# Designing a minibinder for a Psychrobacter winged helix-turn-helix regulator

The target is a winged helix-turn-helix transcriptional regulator from an unclassified Psychrobacter.

Target sequence: MSKIVTKHIIKDAIETQSSQPNQVDNQIDNQMNSQIGNDEGSHDGNDKPYLLADECPITQFMLLVGGKWKPIIICLLVKHSVMRFSQLHHAIAGISEKVLATQLKELETAQLISRTTYPQIPPKVEYSLTEKGHSILPIFQQIVVWSEQNLDQFNP

Starting binder sequence: SSPHAEMAFNIIELLAYGEVKKAIELLEASIKLVKYEKVRELLKEVLKEVKEKGNADPKLQGRLMFYARKIPEPNEELAETVERIVNE

A model of the two together, with the target as the first chain:
């Protein structure tokens, strides 16, 4: 059962890595964010009682965990419990070290992952999900169910 | 592949698929087989919410998973029970 989520996400990452490193940035990663950004120019005017992006919990959630890389990182940490930077980089085909470091910093700032540094030579740095990070898992599992029912690539 | 982590993940997955009866069965069996009081208390809280609403708060489910995966001891009876209920 847990293998279904891990299989889809890990399989995609592994297959991309084995074919060729994808050095192209993830320009398509923000399709959801383009919808979010359309409301940024709206006034809090007298005649427009609608929800701004800052007021939409879905928009804020997607800013926190959306995009191409953060869901993959979270699912890897569900599967493997604790991972080093090099293990994450190796497991995610096409991600540069610079991008991975940025993604991990953002997840740490959001308090979804913990970064533990051990003072040795070279320093050992490990990443794991926090309790808050684990609370995303039920939400992601429902997204998996929806995707399996509605997206052709997961429902042949 | 901790049996307690697998238990917690399967509960979460069953609820995501709407398998409420199986989730209740797994929760009730797990409460009897898990010896760690913190995790047993979380299982009872999840069970209460599932019986009342057919699901449980993601924060509560996340807490269950976080603490369950920290249990290092094997529990063969739990692992067998999880597999049996999931495959019914």
């Amino acid at each position: 059962m847990s293998k279904i989520v891990t299989k889809h996400i890990i399989k995609d990452a592994i297959e991309t890595q084995s074919s060729q490193p994808n050095q192209v940035d993830n320009q398509i990663d923000n399709q959801m964010n383009s919808q979010i950004g359309n409301d940024e120019g709206s006034h809090d005017g007298n005649d427009k009682p609608y929800l701004l992006a800052d007021e939409c919990p879905i928009t804020q959630f997607m800013l926190l965990v959306g995009g191409k890389w953060k869901p993959i990182i979270i699912c890897l940490l569900v599967k493997h419990s604790v991972m080093r930077f090099s293990q994450l980089h190796h497991a995610i085909a096409g991600i540069s070290e610079k991008v991975l470091a940025t993604q991990l910093k953002e997840l740490e700032t959001a308090q979804l992952i913990s970064r533990t540094t051990y003072p040795q030579i070279p320093p050992k740095v490990e990443y794991s999900l926090t309790e808050k990070g684990h609370s995303i898992l039920p939400i992601f599992q429902q997204i998996v169910v929806w995707s399996e029912q509605n997206l052709d690539q997961f429902n042949p | 592949s901790s049996p307690h982590a697998e238990m917690a993940f399967n509960i979460i997955e069953l609820l995501a698929y709407g398998e409420v009866k199986k989730a209740i069965e797994l929760l009730e069996a797990s409460i009897k087989l898990v010896k760690y009081e913190k995790v047993r208390e979380l299982l009872k809280e999840v069970l209460k919410e599932v019986k009342e609403k057919g699901n449980a708060d993601p924060k509560l489910q996340g807490r269950l998973m976080f603490y369950a995966r920290k249990i290092p001891e094997p529990n063969e009876e739990l692992a067998e029970t999880v597999e049996r209920i999931v495959n019914e």

All structures and outcomes here are computed predictions, and none has been checked by experiment.

## Step 1

How does the starting design fare with K59H and G62H, both in binder helix 4?

Result: It ranks far lower and cannot be placed reliably on the target. Binder Lys59 originally grazes target Ser135, while Gly62 lies just against His134 and Ser135. A ring may not fit where glycine sits, though either change could be responsible.

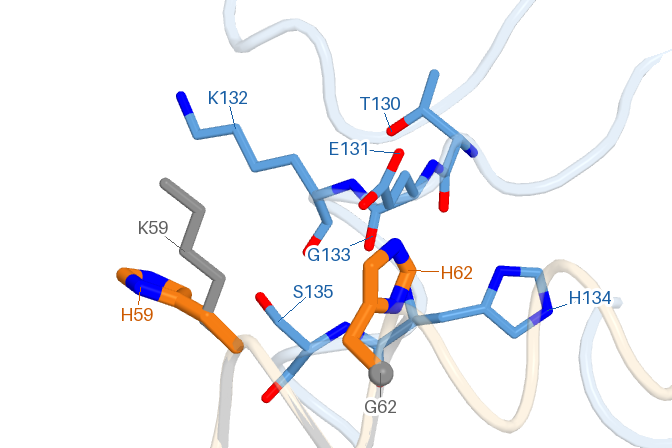
K59H and G62H overlaid on the earlier pose near target His134 and Ser135, with old side chains gray, new ones orange and target residues blue. Throughout, dashed lines are the polar contacts of just the one model drawn; the discussion ignores those that don't recur across predictions.

## Step 2

What follows from I12M in helix 1 together with F66R in helix 4?

Result: The variant ranks far lower, and its position is uncertain. In the incumbent, the best design so far, Ile12 rests on target Leu137 and Pro138, and Phe66 covers target Thr130, Glu131 and His134. Flexible chains may fill these sites less well than a branched side chain and a ring.

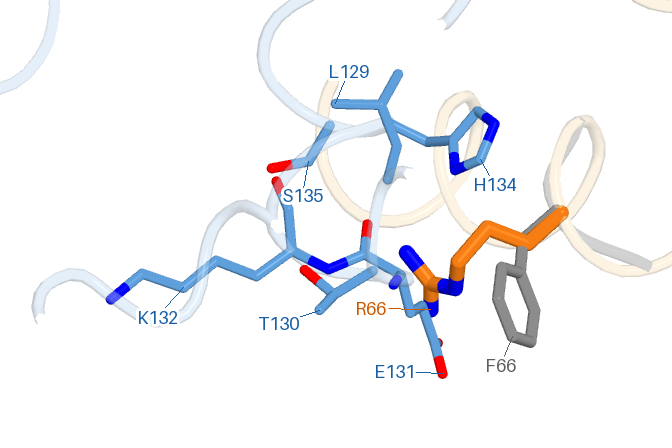
F66R overlaid on the earlier pose, beside target Thr130, Glu131 and His134.

## Step 3

Where does Y17R, in helix 1, leave the design?

Result: It ranks higher and becomes the incumbent. Binder Tyr17 lies against target Val145 and hydrogen-bonds to Glu148. Arginine keeps the Val145 contact, reaches target Met1 and forms a salt bridge with Glu148. Pairing opposite charges probably explains the gain.

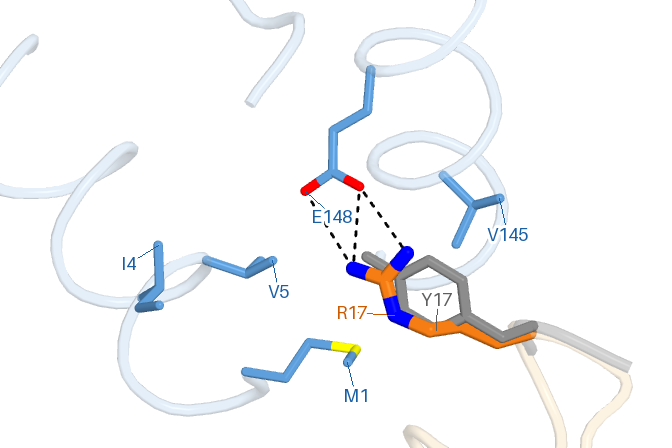
Y17R with target Met1, Val145 and Glu148.

## Step 4

What does F9Y, which adds a hydroxyl in helix 1, do?

Result: The ranking is about level, so the incumbent stays. Binder Phe9 contacts target Ser2, Val78, Leu137 and Gln141. Tyrosine keeps Val78 and Leu137, loses Ser2 and hydrogen-bonds to Gln141, while binder Arg69 settles against target His134. The gains and losses may cancel.

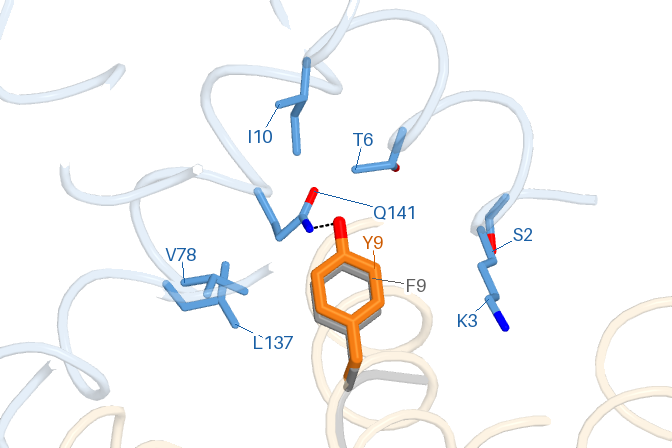
F9Y among target Ser2, Val78, Leu137 and Gln141.

## Step 5

How do A16K in helix 1 and K59M and R69Y in helix 4 fare together?

Result: They rank far lower, with no dependable binding pose predicted. The incumbent's Ala16 sits against target Gln141 and Gln142, and Lys59 skims Ser135. Its Arg69 hydrogen-bonds to target Ser81, His134 and the Val78 backbone. Crowding from the new lysine or tyrosine is plausible, but no change is isolated.

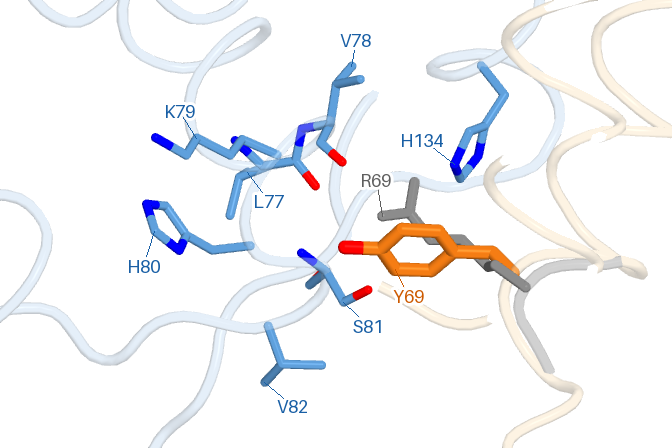
R69Y overlaid on the earlier pose, near target Val78, Ser81 and His134.

## Step 6

What is the effect of P58H in helix 4?

Result: This design ranks lower. Binder Pro58 touches target Pro138, and histidine touches both Pro138 and Ile139. The wider contact does not explain the decline.

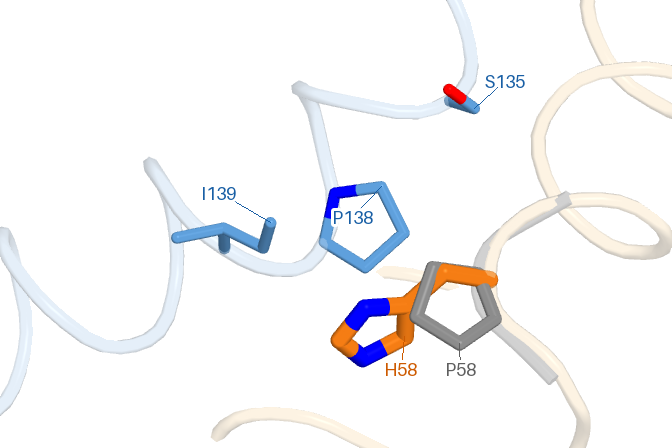
P58H beside target Pro138 and Ile139.

## Step 7

What happens when F9Y is paired with E13Q, also in helix 1?

Result: The pair ranks far lower. The binder shifts, with Tyr9 meeting target Ile9 and Leu137 and hydrogen-bonding to Gln141. Binder Glu13 had its own hydrogen bond to Gln141, whereas Gln13 holds no lasting contact. Since F9Y alone is neutral, the comparison implicates E13Q.

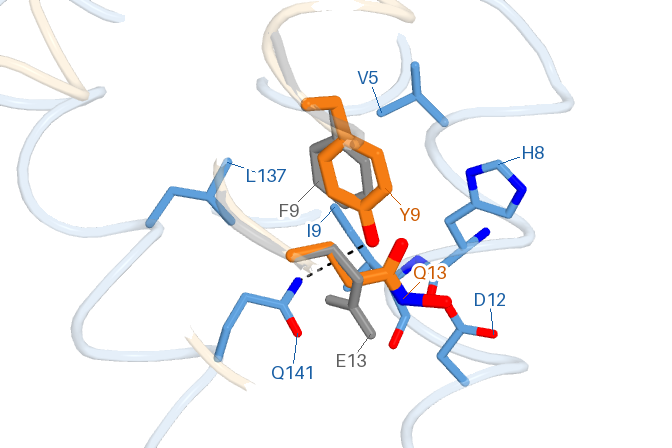
F9Y and E13Q, with the old binder overlaid on the new pose, near target Ile9, Leu137 and Gln141.

## Step 8

How does G62D, in helix 4, compare with the incumbent?

Result: It ranks far lower, and the prediction finds no convincing placement. Binder Gly62 brushes target His134 and Ser135. Aspartate adds bulk and charge here, and histidine also featured in a much poorer variant, suggesting little room for a side chain.

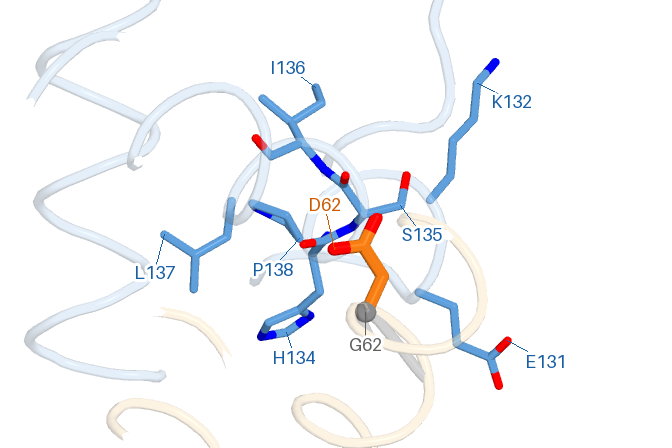
G62D overlaid on the earlier pose, facing target His134 and Ser135.

## Step 9

What comes of combining F9Y with F66H in helix 4?

Result: The combination ranks higher and is the new incumbent. Binder Tyr9 contacts target Val5, Val78, Leu137 and Gln141, hydrogen-bonding to the last. His66 preserves phenylalanine's contacts with target Thr130, Glu131 and His134 and adds a hydrogen bond to His134. As F9Y alone is neutral, the polar ring at 66 appears to make the difference, at least alongside Tyr9.

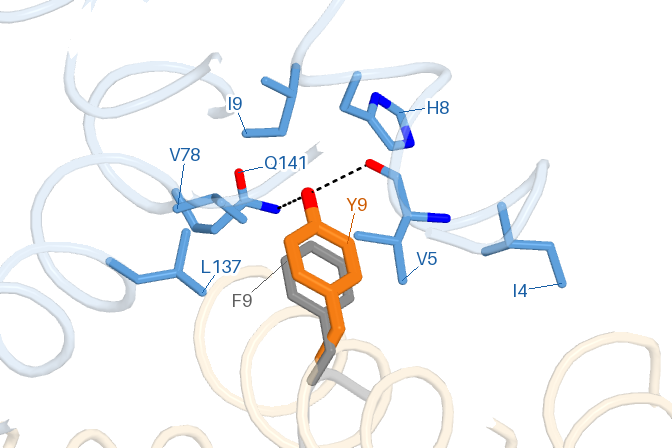
F9Y among target Val5, Val78, Leu137 and Gln141.

## Step 10

How does P58H fare in a binder that now carries Tyr9 and His66?

Result: Here it ranks far lower. Histidine again extends proline's contact from target Pro138 to Ile139. Binder Glu13 also gains contact with target Gln141, and binder Tyr67 and Arg69 hydrogen-bond to target Glu131 and Ser81, respectively. These additions leave the drop unexplained.

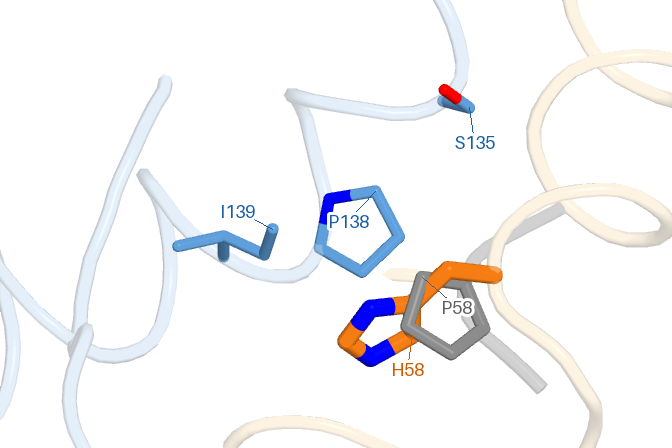
P58H next to target Ser135, Pro138 and Ile139.

## Step 11

What if E13Q and P58H are made together?

Result: The variant ranks far lower and lacks a trustworthy pose. The incumbent's Glu13 only skims target Ile4 and Gln141, while Pro58 rests on Pro138. Both changes have appeared in poorer designs, and their shares cannot be separated here.

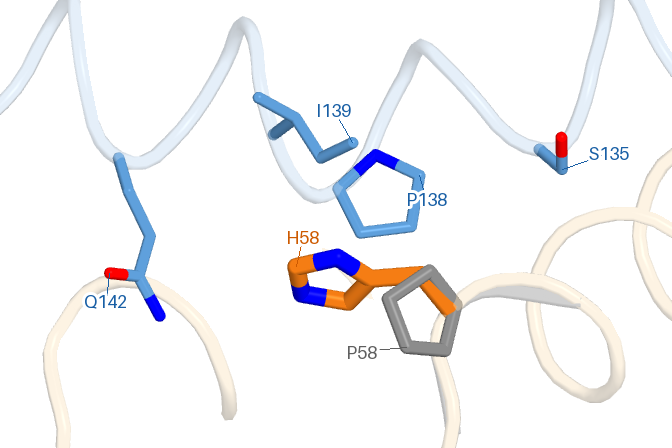
P58H overlaid on the earlier pose, near target Pro138 and Ile139.

## Step 12

What do A5V in helix 1 and E25K in helix 2 do?

Result: Together they rank far lower. Neither position touches the target consistently, before or after, yet binder His66 loses target Thr130. An indirect effect on the binder's fold or charge is possible, but the contacts offer little explanation.

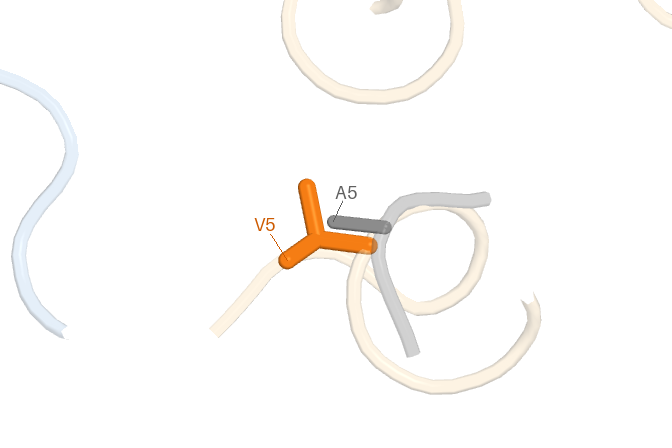
A5V, with no target residue near enough to be drawn.

## Step 13

How does helix 1 perform with Y9M, N10E and E13Y?

Result: The design ranks far lower. Binder Met9 retains target Val78 and Leu137 but loses tyrosine's contacts with Val5 and Gln141, including the hydrogen bond. Position 10, previously free, grazes target Ser2, and position 13 trades light contact with Ile4 and Gln141 for Val5. Binder Arg17 also leaves target Val145. A looser hold around Gln141 may contribute.

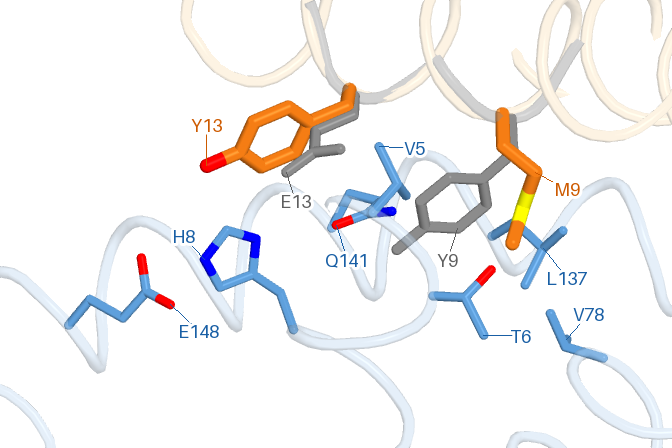
Y9M and E13Y near target Val5, Val78, Leu137 and Gln141.

## Step 14

What follows from S1V at the binder's N-terminus, R17L in helix 1 and R63K in helix 4?

Result: This set ranks far lower. The binder moves, and its Arg69 gains a hydrogen bond to target Ser81. Val1 loses serine's faint contact with target Met1. Leu17 merely grazes target Val145 and cannot pair with Glu148, while Lys63 touches target Glu131 without arginine's salt bridge. The lost charge pairs are a likely, though unisolated, cause.

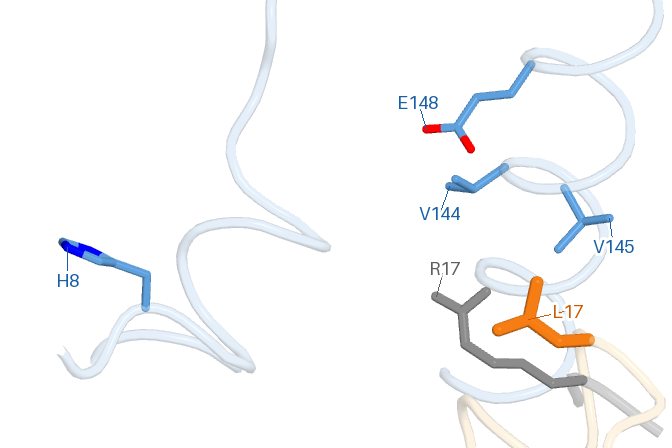
R17L near target Val145 and Glu148.

## Step 15

Where do E13N in helix 1 and P58H and R69T in helix 4 place the design?

Result: It ranks higher, and all three changes carry forward. Binder Asn13 hydrogen-bonds to target Gln141, which Glu13 only skimmed, and His58 adds Ile139 to the Pro138 contact. Thr69 gives up arginine's hydrogen bonds to target His134 and the Val78 backbone, just brushing Ser81 and His134. Binder Met65 gains target Leu137.

P58H alone ranks far lower on the same incumbent, so E13N, R69T or both must matter. Perhaps the shorter side chains let the helices settle differently.

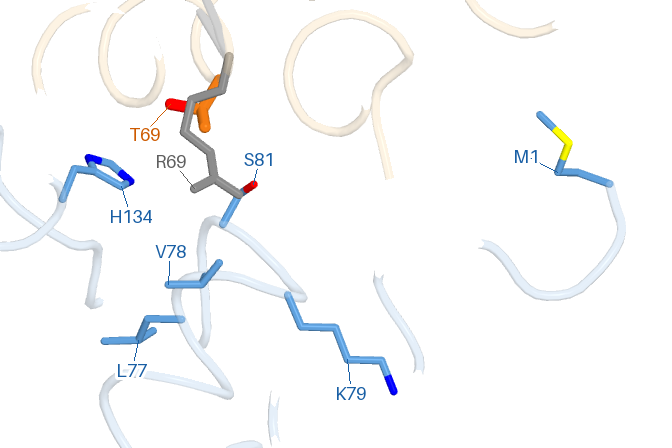
R69T near target Val78, Ser81 and His134.

## Step 16

How do Q61R and M65Q in helix 4 fare with A79Q in helix 5?

Result: They rank far lower, leaving the binder's placement unresolved. The incumbent's Gln61 lies against target Pro138, Met65 covers His134 and Leu137, and Ala79 makes no stable contact. Polar glutamine may suit Leu137 poorly, but the other changes could also contribute.

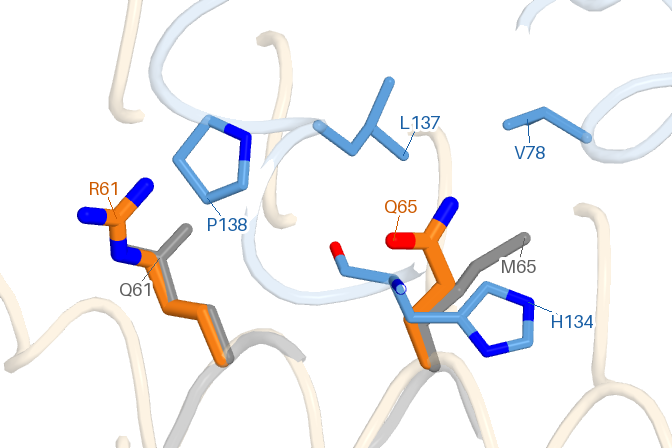
M65Q and Q61R overlaid on the earlier pose, near target His134, Leu137 and Pro138.

## What this target wants

The best design comes from step 15 and carries F9Y, E13N, Y17R, P58H, F66H and R69T. It ranks far higher than the start, with a confidently predicted interface.

Final binder sequence: SSPHAEMAYNIINLLARGEVKKAIELLEASIKLVKYEKVRELLKEVLKEVKEKGNADHKLQGRLMHYATKIPEPNEELAETVERIVNE

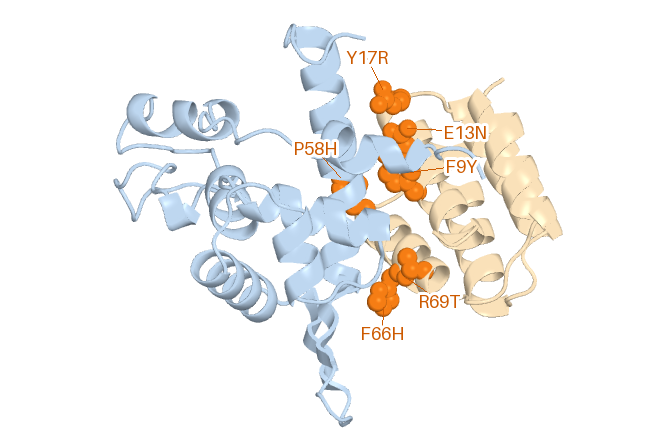
The final complex, with the target pale blue, the binder pale orange and side chains that differ from the start as orange spheres.

The predictions favor binder helices 1 and 4 lying along the target's helical surface from Glu131 to Glu148. At the center, target Leu137 and Pro138 take nonpolar contact from an aromatic ring at binder position 9 and from Ile12 and Met65, with Gln61 also against Pro138.

Around this patch, the favored design supplies matched polar partners. Binder Tyr9 and Asn13 hydrogen-bond to target Gln141, and binder His66 to target His134. Binder Arg17 and Arg63 form salt bridges with target Glu148 and Glu131, respectively. The clearest evidence is for Arg17, followed by His66 alongside Tyr9. Binder His58 succeeds only in company with Asn13 and Thr69.

The predictions argue against replacing binder Gly62 with a larger residue and against glutamine at 13. More tentatively, because the changes come in groups, they favor keeping Ala16 small and retaining Ile12, Met65 and the salt-bridging arginines.